Target, a bacterial tRNA-binding protein: MASIDDFQALDIRAGTITASKDFPEAVKPAYQLWIDFGEALGQKKSSAQLTDLYTKEELIGKQVLAVVNFPDRQIAGFRSEVLVLGLYSENGVVLIQPDKQIYNGSKLG

Starting nanobody (VHH): EVQLVESGGGLVQPGGSLRLSCAASGRTFGINIMGWFRQAPGKGRELVASILLSNGGTYYPDSVEGRFTISRDNAKRMVYLQMNSLRAEDTAVYYCAAYEYTNGGKTKIYWGQGTQVTVSS

Modelled complex:
Amino acid sequence: MASIDDFQALDIRAGTITASKDFPEAVKPAYQLWIDFGEALGQKKSSAQLTDLYTKEELIGKQVLAVVNFPDRQIAGFRSEVLVLGLYSENGVVLIQPDKQIYNGSKLG
Amino acid sequence: EVQLVESGGGLVQPGGSLRLSCAASGRTFGINIMGWFRQAPGKGRELVASILLSNGGTYYPDSVEGRFTISRDNAKRMVYLQMNSLRAEDTAVYYCAAYEYTNGGKTKIYWGQGTQVTVSS
């Protein structure tokens, strides 16, 4: 059973994708993403399994939510620094996004 | 509707410089990010620079970092790509792109017509 303390332990922020690249070295299909979280947090990198429903070009400029306080993961020479949030569907992973444009670095609560 | 017009391409020697310009017109209020892509013959389209219009944050791939600089002039509705220390492998058609993030999560992408950059001795 999760508690409110478990929820509050996650640091989840809004950010804007500034770049995306193919990630052929990944075991599961994925993109490499660069995401701006504002001045305090800066730019962070992520590996995200978004290839079924999104082109890499259409991802640029989208706002996303990501967990920013996990340890980094090394994946085939790529350092993934944040976990981009998505919803599993039969057709692929669907992004979770702010309903309206918001400042990068805004915290989920 | 947003229209993008690139300029500044041309022929340049290796080690030289060019400055590309992208003029945006029409309904530009919803544009949140702009960038430059390039496409060499027989190759896929590659992002070479992007900039957030809200705070000026930038991205460059390793292949151009330190040599290319994207900048903006919001008052003139202009985005620039300063390309220095040009190499033969930078030869490509360069495209300006603008991204409109709309409520409901849709992204609309506007492309310019492209401008040729040729680096040759």
């Amino acid at each position: 059973m999760a508690s409110i303390d478990d929820f509050q332990a996650l640091d989840i922020r809004a950010g804007t994708i500034t770049a995306s690249k193919d990630f052929p070295e990944a075991v599961k299909p994925a993109y490499q993403l660069w995401i701006d979280f504002g001045e305090a947090l800066g730019q962070k990198k992520s590996s995200a399994q978004l290839t079924d429903l999104y082109t890499k070009e259409e991802l640029i400029g989208k706002q996303v939510l990501a967990v920013v306080n996990f340890p980094d993961r090394q994946i085939a020479g790529f350092r993934s620094e944040v976990l981009v949030l998505g919803l599993y569907s039969e057709n692929g992973v669907v992004l979770i996004q702010p309903d309206k444009q918001i400042y990068n670095g805004s915290k989920l609560g | 509707e947003v229209q993008l017009v690139e300029s500044g391409g041309g022929l340049v020697q290796p080690g030289g410089s060019l400055r590309l310009s992208c003029a945006a017109s029409g309904r530009t209020f919803g544009i949140n990010i702009m960038g430059w892509f390039r496409q060499a013959p027989g190759k896929g389209r590659e992002l070479v620079a992007s900039i957030l219009l809200s705070n000026g944050g930038t991205y460059y791939p390793d292949s151009v970092e330190g040599r290319f600089t994207i900048s903006r002039d919001n008052a003139k509705r202009m985005v620039y790509l300063q390309m220095n220390s040009l190499r033969a492998e930078d030869t490509a058609v360069y495209y300006c792109a603008a991204y409109e993030y709309t409520n409901g999560g849709k992204t609309k992408i506007y492309w310019g017509q492209g401008t040729q950059v040729t680096v040759s001795s």

The site spans target strands carrying Thr18, Ala19, Trp34 and Asp36, the target stretch from Glu57 to Gln63, and nearby loops. The nanobody starts with CDR2 on those strands, CDR1 at target Gly61, and CDR3 beside target Ile60 and Lys62. Numbering is sequential along each chain, and residues belong to the binder unless marked as the target's. All structures, and the effect of every substitution, are computed predictions rather than measurements. Each candidate is built from and compared with the reference, the best design so far.

Candidate 1 carries G57N, N103D and T107V. Gly57 and Asn103 have no steady contacts, while Thr107 hydrogen-bonds to target Lys62. Predicted binding is reduced. Asn57 bonds to target Asp36 and Asp103 pairs with target Lys100, but Val107 only rests against target Gly61 and Lys62, and Leu52 leaves target Thr16 and Thr18. The lost hydroxyl bond and packing may outweigh the gains.

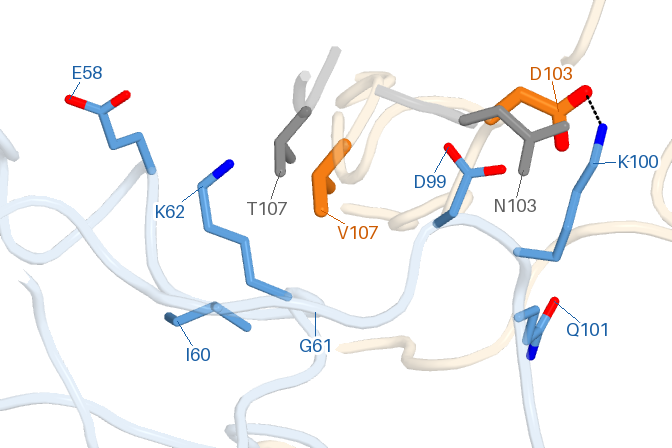
T107V and N103D near target Lys62 and Lys100, with old side chains gray, new ones orange and target residues blue. Only one of the repeated predictions is pictured each time, with dashes for its possible hydrogen bonds; the text counts only contacts that most of the models share.

Candidate 2 combines G57N, Y101L and K106R. Tyr101 lies against target Lys62, which Lys106 grazes, and Gly57 has no partner. Predicted affinity is lower. The complex is too uncertain for its contacts to explain why.

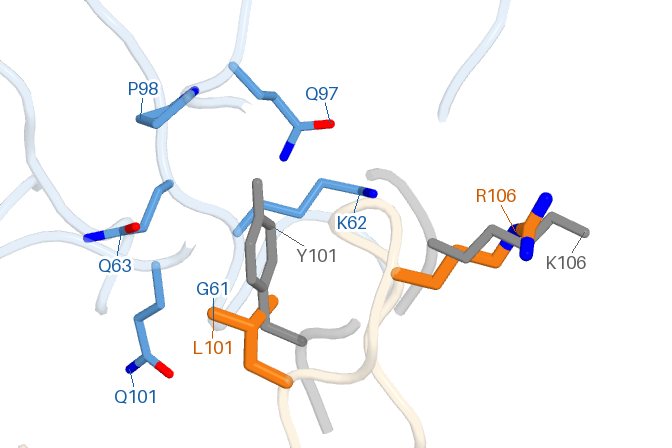
Y101L and K106R beside target Lys62, Gln63 and Gln101.

Candidate 3 makes N55F, Y59H and Y99N. Asn55 hydrogen-bonds to target Asp36, Tyr59 covers target Ala19 and Trp34, and Tyr99 leans on target Ile60. Predicted binding is improved, and this becomes the reference. Phe55 meets target Asp36, His59 keeps the ring contacts and bonds to target Gln43, and Asn99 bonds to the backbone of target Gly61. Tyr101 also reaches target Gln63 and Gln101, and Gly104 pairs backbones with target Asp99, suggesting a better-seated CDR3.

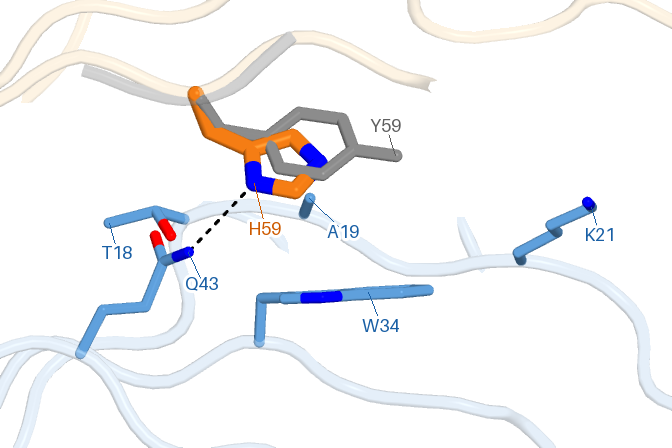
Y59H among target Ala19, Trp34 and Gln43.

Candidate 4 is the reversion F55N, removing the ring that lies on target Asp36. The substitution is predicted to be beneficial and is carried forward. Asn55 only brushes that aspartate, but a polar amide probably suits a carboxylate's surroundings better than a hydrophobic ring. The previous gain therefore seems to come from position 59, 99 or both.

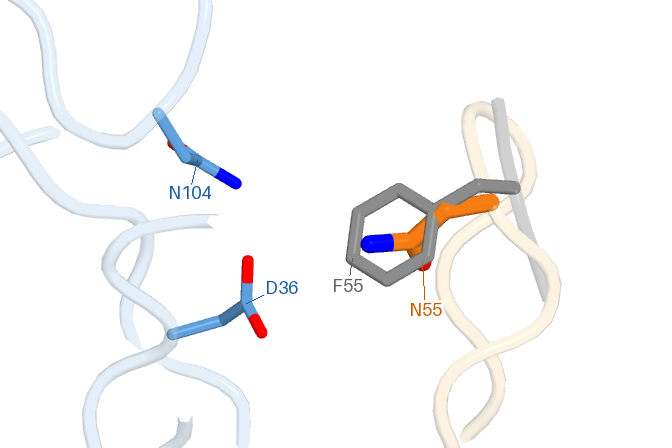
F55N next to target Asp36 and Asn104.

Candidate 5, I109A, shortens a side chain touching target Glu58. Predicted binding is reduced. Ala109 has no steady contact and Trp111 loses target Glu57, although framework Phe37 and Leu47 gain target Ile60. Isoleucine's bulk may support this edge of the interface against the target helix.

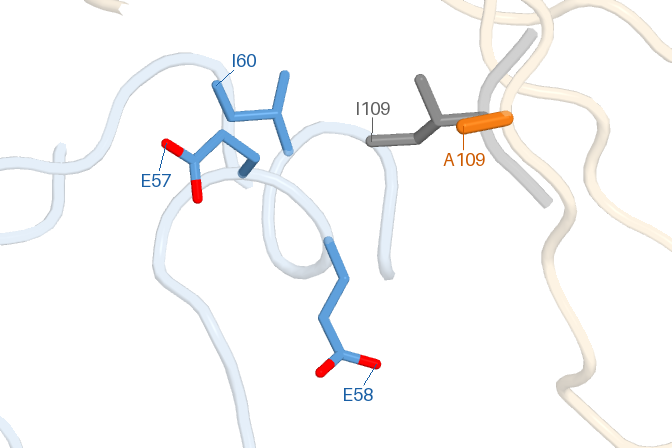
I109A facing target Glu57, Glu58 and Ile60.

Candidate 6 is the reversion N99Y, replacing the amide bonded to the backbone of target Gly61. Predicted affinity is far lower, and no reliable binding geometry emerges. This isolates Asn99 as important here, probably because a compact hydrogen-bonding group can approach the target backbone where a large ring cannot.

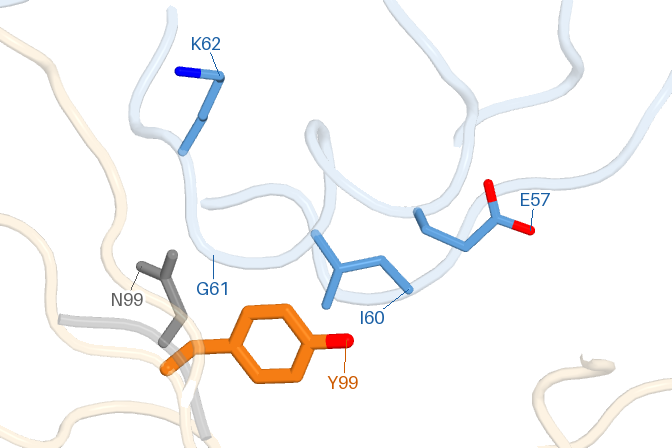
N99Y near target Ile60 and Gly61.

Candidate 7 brings L52V, H59Y and N103D. Leu52 touches target Thr16, Thr18 and Asp36; His59 contacts target Ala19, Trp34 and Gln43; Asn103 skims target Asp99 and Lys100. Predicted affinity is higher, and all three substitutions enter the reference. Val52 retains only target Asp36, Tyr59 gives up the bond to target Gln43, and Asp103 forms a salt bridge with target Lys100. Phe37 also reaches target Ile60, and Asn55 bonds to target Asp36 again. The charge pair plausibly contributes, though its effect is not isolated and it did not rescue candidate 1.

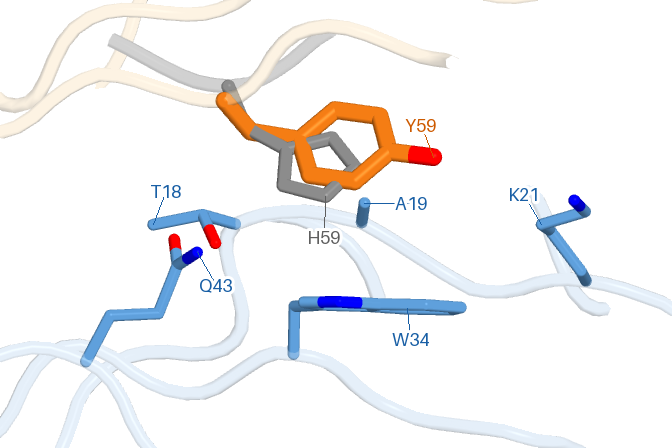
H59Y with target Ala19, Trp34 and Gln43.

Candidate 8 alters CDR3 with N99Y, Y101L and T102L. Asn99 bonds to target Gly61, and Thr102 grazes target Asp99. Tyr101 lies across target Lys62, Gln63 and Gln101 and bonds to the backbone of target Pro98. The set is predicted to be deleterious. Tyr99 rests on target Ile60, Leu101 keeps only the two glutamines, and Leu102 finds no steady partner. The Asp103 salt bridge and Gly104 backbone bond also disappear, so a loosened polar network is the likely cost.

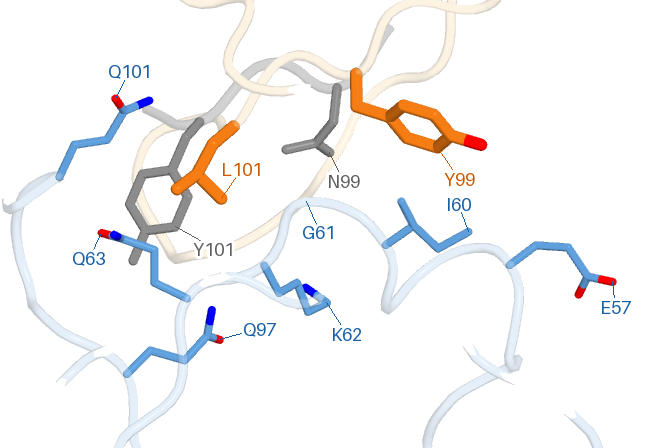
Y101L and N99Y along target Ile60, Gly61, Gln63 and Gln101.

Candidate 9 has I33V, S54D and G57N. Ile33 sits on target Thr18 and Ile60, Ser54 has no steady contact, and Gly57 just reaches target Asp36. Predicted binding is reduced. Val33 shifts to target Gly61, Asp54 brushes target Tyr103, and Asn57 bonds to target Asp36. Asn99 moves its bond to the backbone of target Ile60, which Phe37 no longer touches. Either thinner packing or the added charge could be responsible.

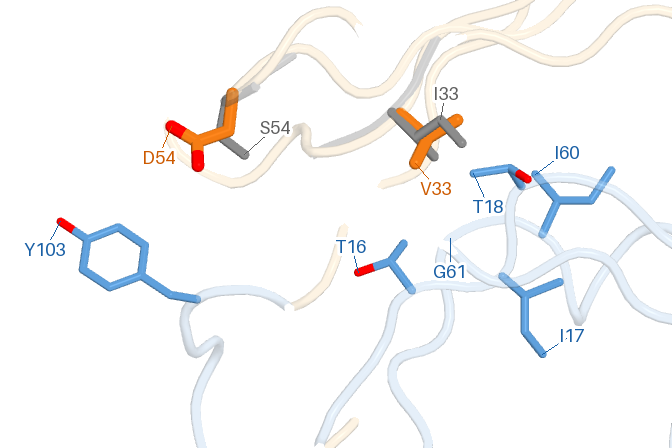
I33V and S54D with target Thr18, Ile60, Gly61 and Tyr103.

Candidate 10 joins G57N, E100Q and T107V. Gly57 skims target Asp36, Glu100 has no steady target partner, and Thr107 hydrogen-bonds to target Lys62. Predicted affinity is much lower. Asn57 bonds to target Asp36, Gln100 stays unengaged, and Asn99 trades target Gly61 for Ile60. Val107 keeps contact with the lysine but lacks a hydroxyl to bond with it. Both candidates containing T107V lose ground, which suggests the hydroxyl matters, although neither tests it alone.

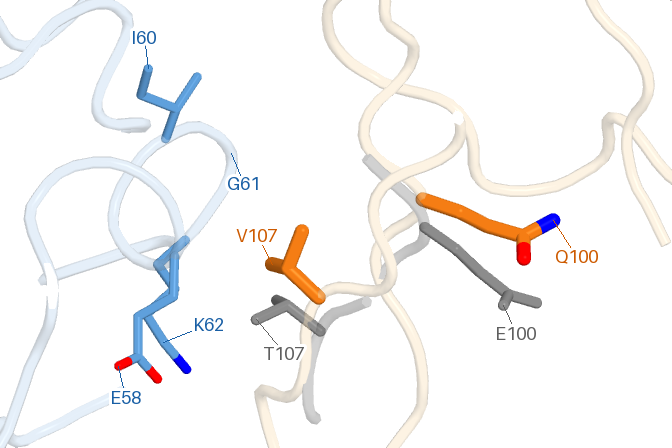
T107V and E100Q near target Gly61 and Lys62.

Candidate 11 makes I33V, Y59L and I109L. Ile33 contacts target Thr18 and Ile60, Tyr59 covers target Ala19 and Trp34, and Ile109 lightly touches target Glu57. The combination is predicted to be strongly deleterious, and the binder cannot be placed with confidence. Losing the ring at 59 is one possible cause.

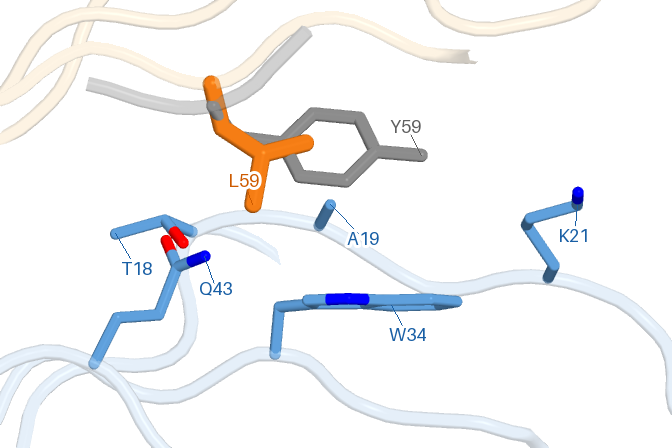
Y59L beside target Ala19 and Trp34.

Candidate 12 carries G57N, Y101L and D103S. Gly57 grazes target Asp36, Tyr101 contacts target Lys62, Gln63, Pro98 and Gln101, and Asp103 pairs with target Lys100. Predicted binding is reduced. Asn57 bonds to the aspartate, but Leu101 holds only the glutamines, Ser103 makes no steady contact, and Asn99 moves to target Ile60. CDR3 probably suffers from losing polar anchors on the target loop.

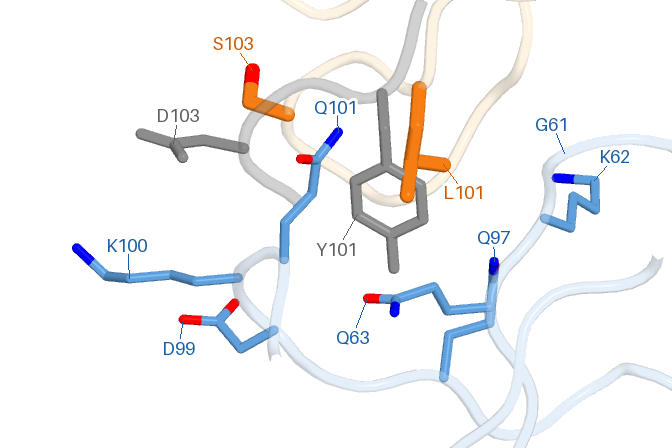
Y101L and D103S facing target Gln63, Lys100 and Gln101.

Candidate 13 combines T58R, Y59M and N99Q. Thr58 brushes target Gln43, Tyr59 lies on target Ala19 and Trp34, and Asn99 bonds to target Gly61. Predicted affinity is far lower. With no trustworthy geometry, the cause stays open, though the lost ring and the longer amide are both plausible.

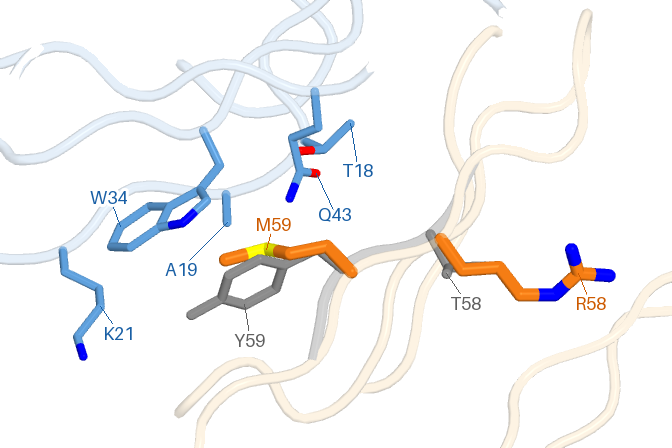
Y59M and T58R laid onto the reference pose, near target Trp34 and Gln43.

Candidate 14 is Y59M alone, replacing the ring on target Ala19 and Trp34. Predicted binding is sharply reduced. Met59 still touches both residues and adds target Gln43, so the contacts alone do not explain the drop. A rigid, flat ring may fit beside the tryptophan better than a flexible chain.

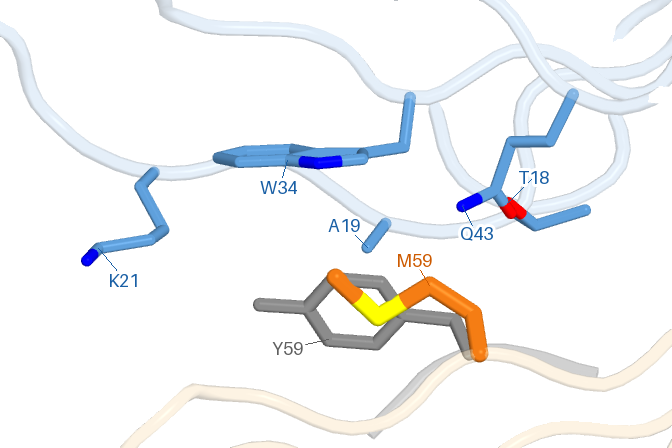
Y59M among target Ala19, Trp34 and Gln43.

Candidate 15, Y59D, exchanges the same ring on target Ala19 and Trp34 for a carboxylate. This is predicted to be highly deleterious, leaving no dependable model of the complex. A short, charged group would probably cover this nonpolar patch poorly and be costly to bury.

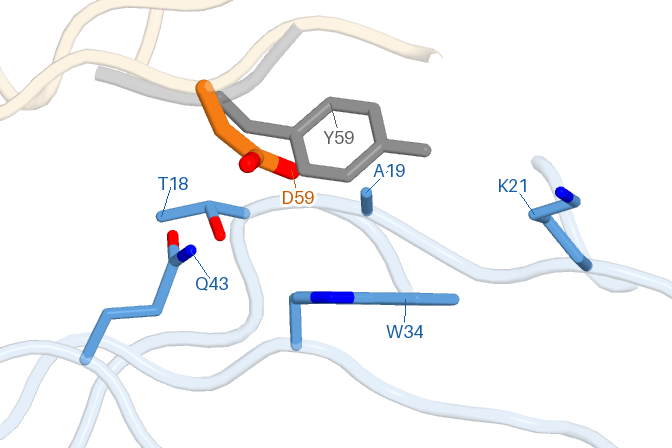
Y59D laid onto the reference pose, beside target Ala19 and Trp34.

Candidate 16 groups I33V, G57N and Y101L. Ile33 rests on target Thr18 and Ile60, Gly57 skims target Asp36, and Tyr101 contacts target Lys62, Gln63, Pro98 and Gln101. Predicted binding is essentially unchanged, and the reference stays. Val33 keeps target Ile60 and Leu101 the glutamines. New hydrogen bonds from Asn57, Asn99 and Gly105, to target Asp36, Ile60 and Lys62 respectively, may offset the losses. This tolerance points toward S54D in candidate 9 and D103S in candidate 12 as the costly substitutions, without proving either.

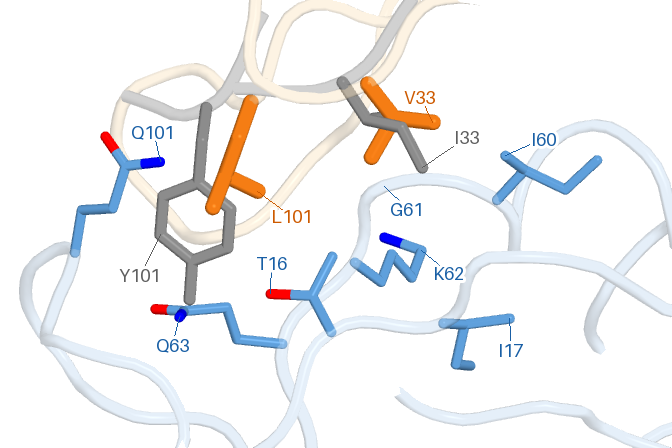
Y101L and I33V with target Ile60, Gln63 and Gln101.

The best design is candidate 7, which differs from the start by L52V, Y99N and N103D and has much higher predicted affinity, with a confidently modelled interface.

Final sequence: EVQLVESGGGLVQPGGSLRLSCAASGRTFGINIMGWFRQAPGKGRELVASIVLSNGGTYYPDSVEGRFTISRDNAKRMVYLQMNSLRAEDTAVYYCAANEYTDGGKTKIYWGQGTQVTVSS

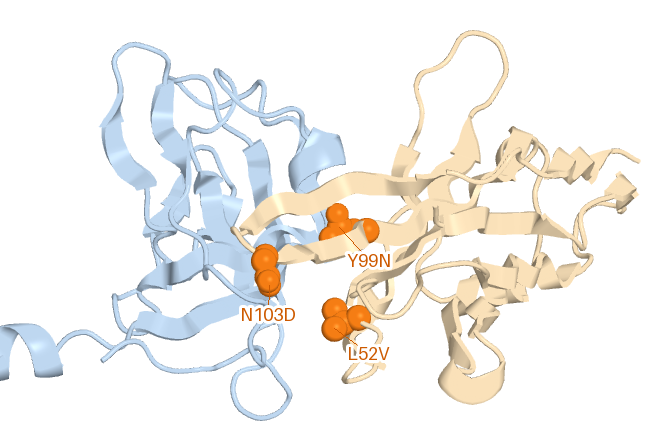
The whole final complex, with the target pale blue, the binder pale orange and side chains that differ from the start as orange spheres.

Against this target, the predictions most clearly favor an aromatic ring at binder position 59, tyrosine or histidine, over target Ala19 and Trp34, and a compact asparagine at 99 bonding to the backbone around target Gly61. Combined substitutions also suggest keeping an acid at 103 for target Lys100 and a hydroxyl at 107 for target Lys62. Around these anchors, position 55 does better with a polar amide than with phenylalanine beside target Asp36, and 109 with isoleucine than with alanine. Ile33 and Tyr101 supply further packing, though smaller hydrophobic residues are tolerated there in one combination.

The predictions argue against aliphatic or acidic replacements at 59, a bulky ring at 99, and stripping CDR3 of its polar anchors. An added hydrogen bond is not enough in itself: Asn57 repeatedly makes one to target Asp36, yet no candidate carrying it improves predicted binding.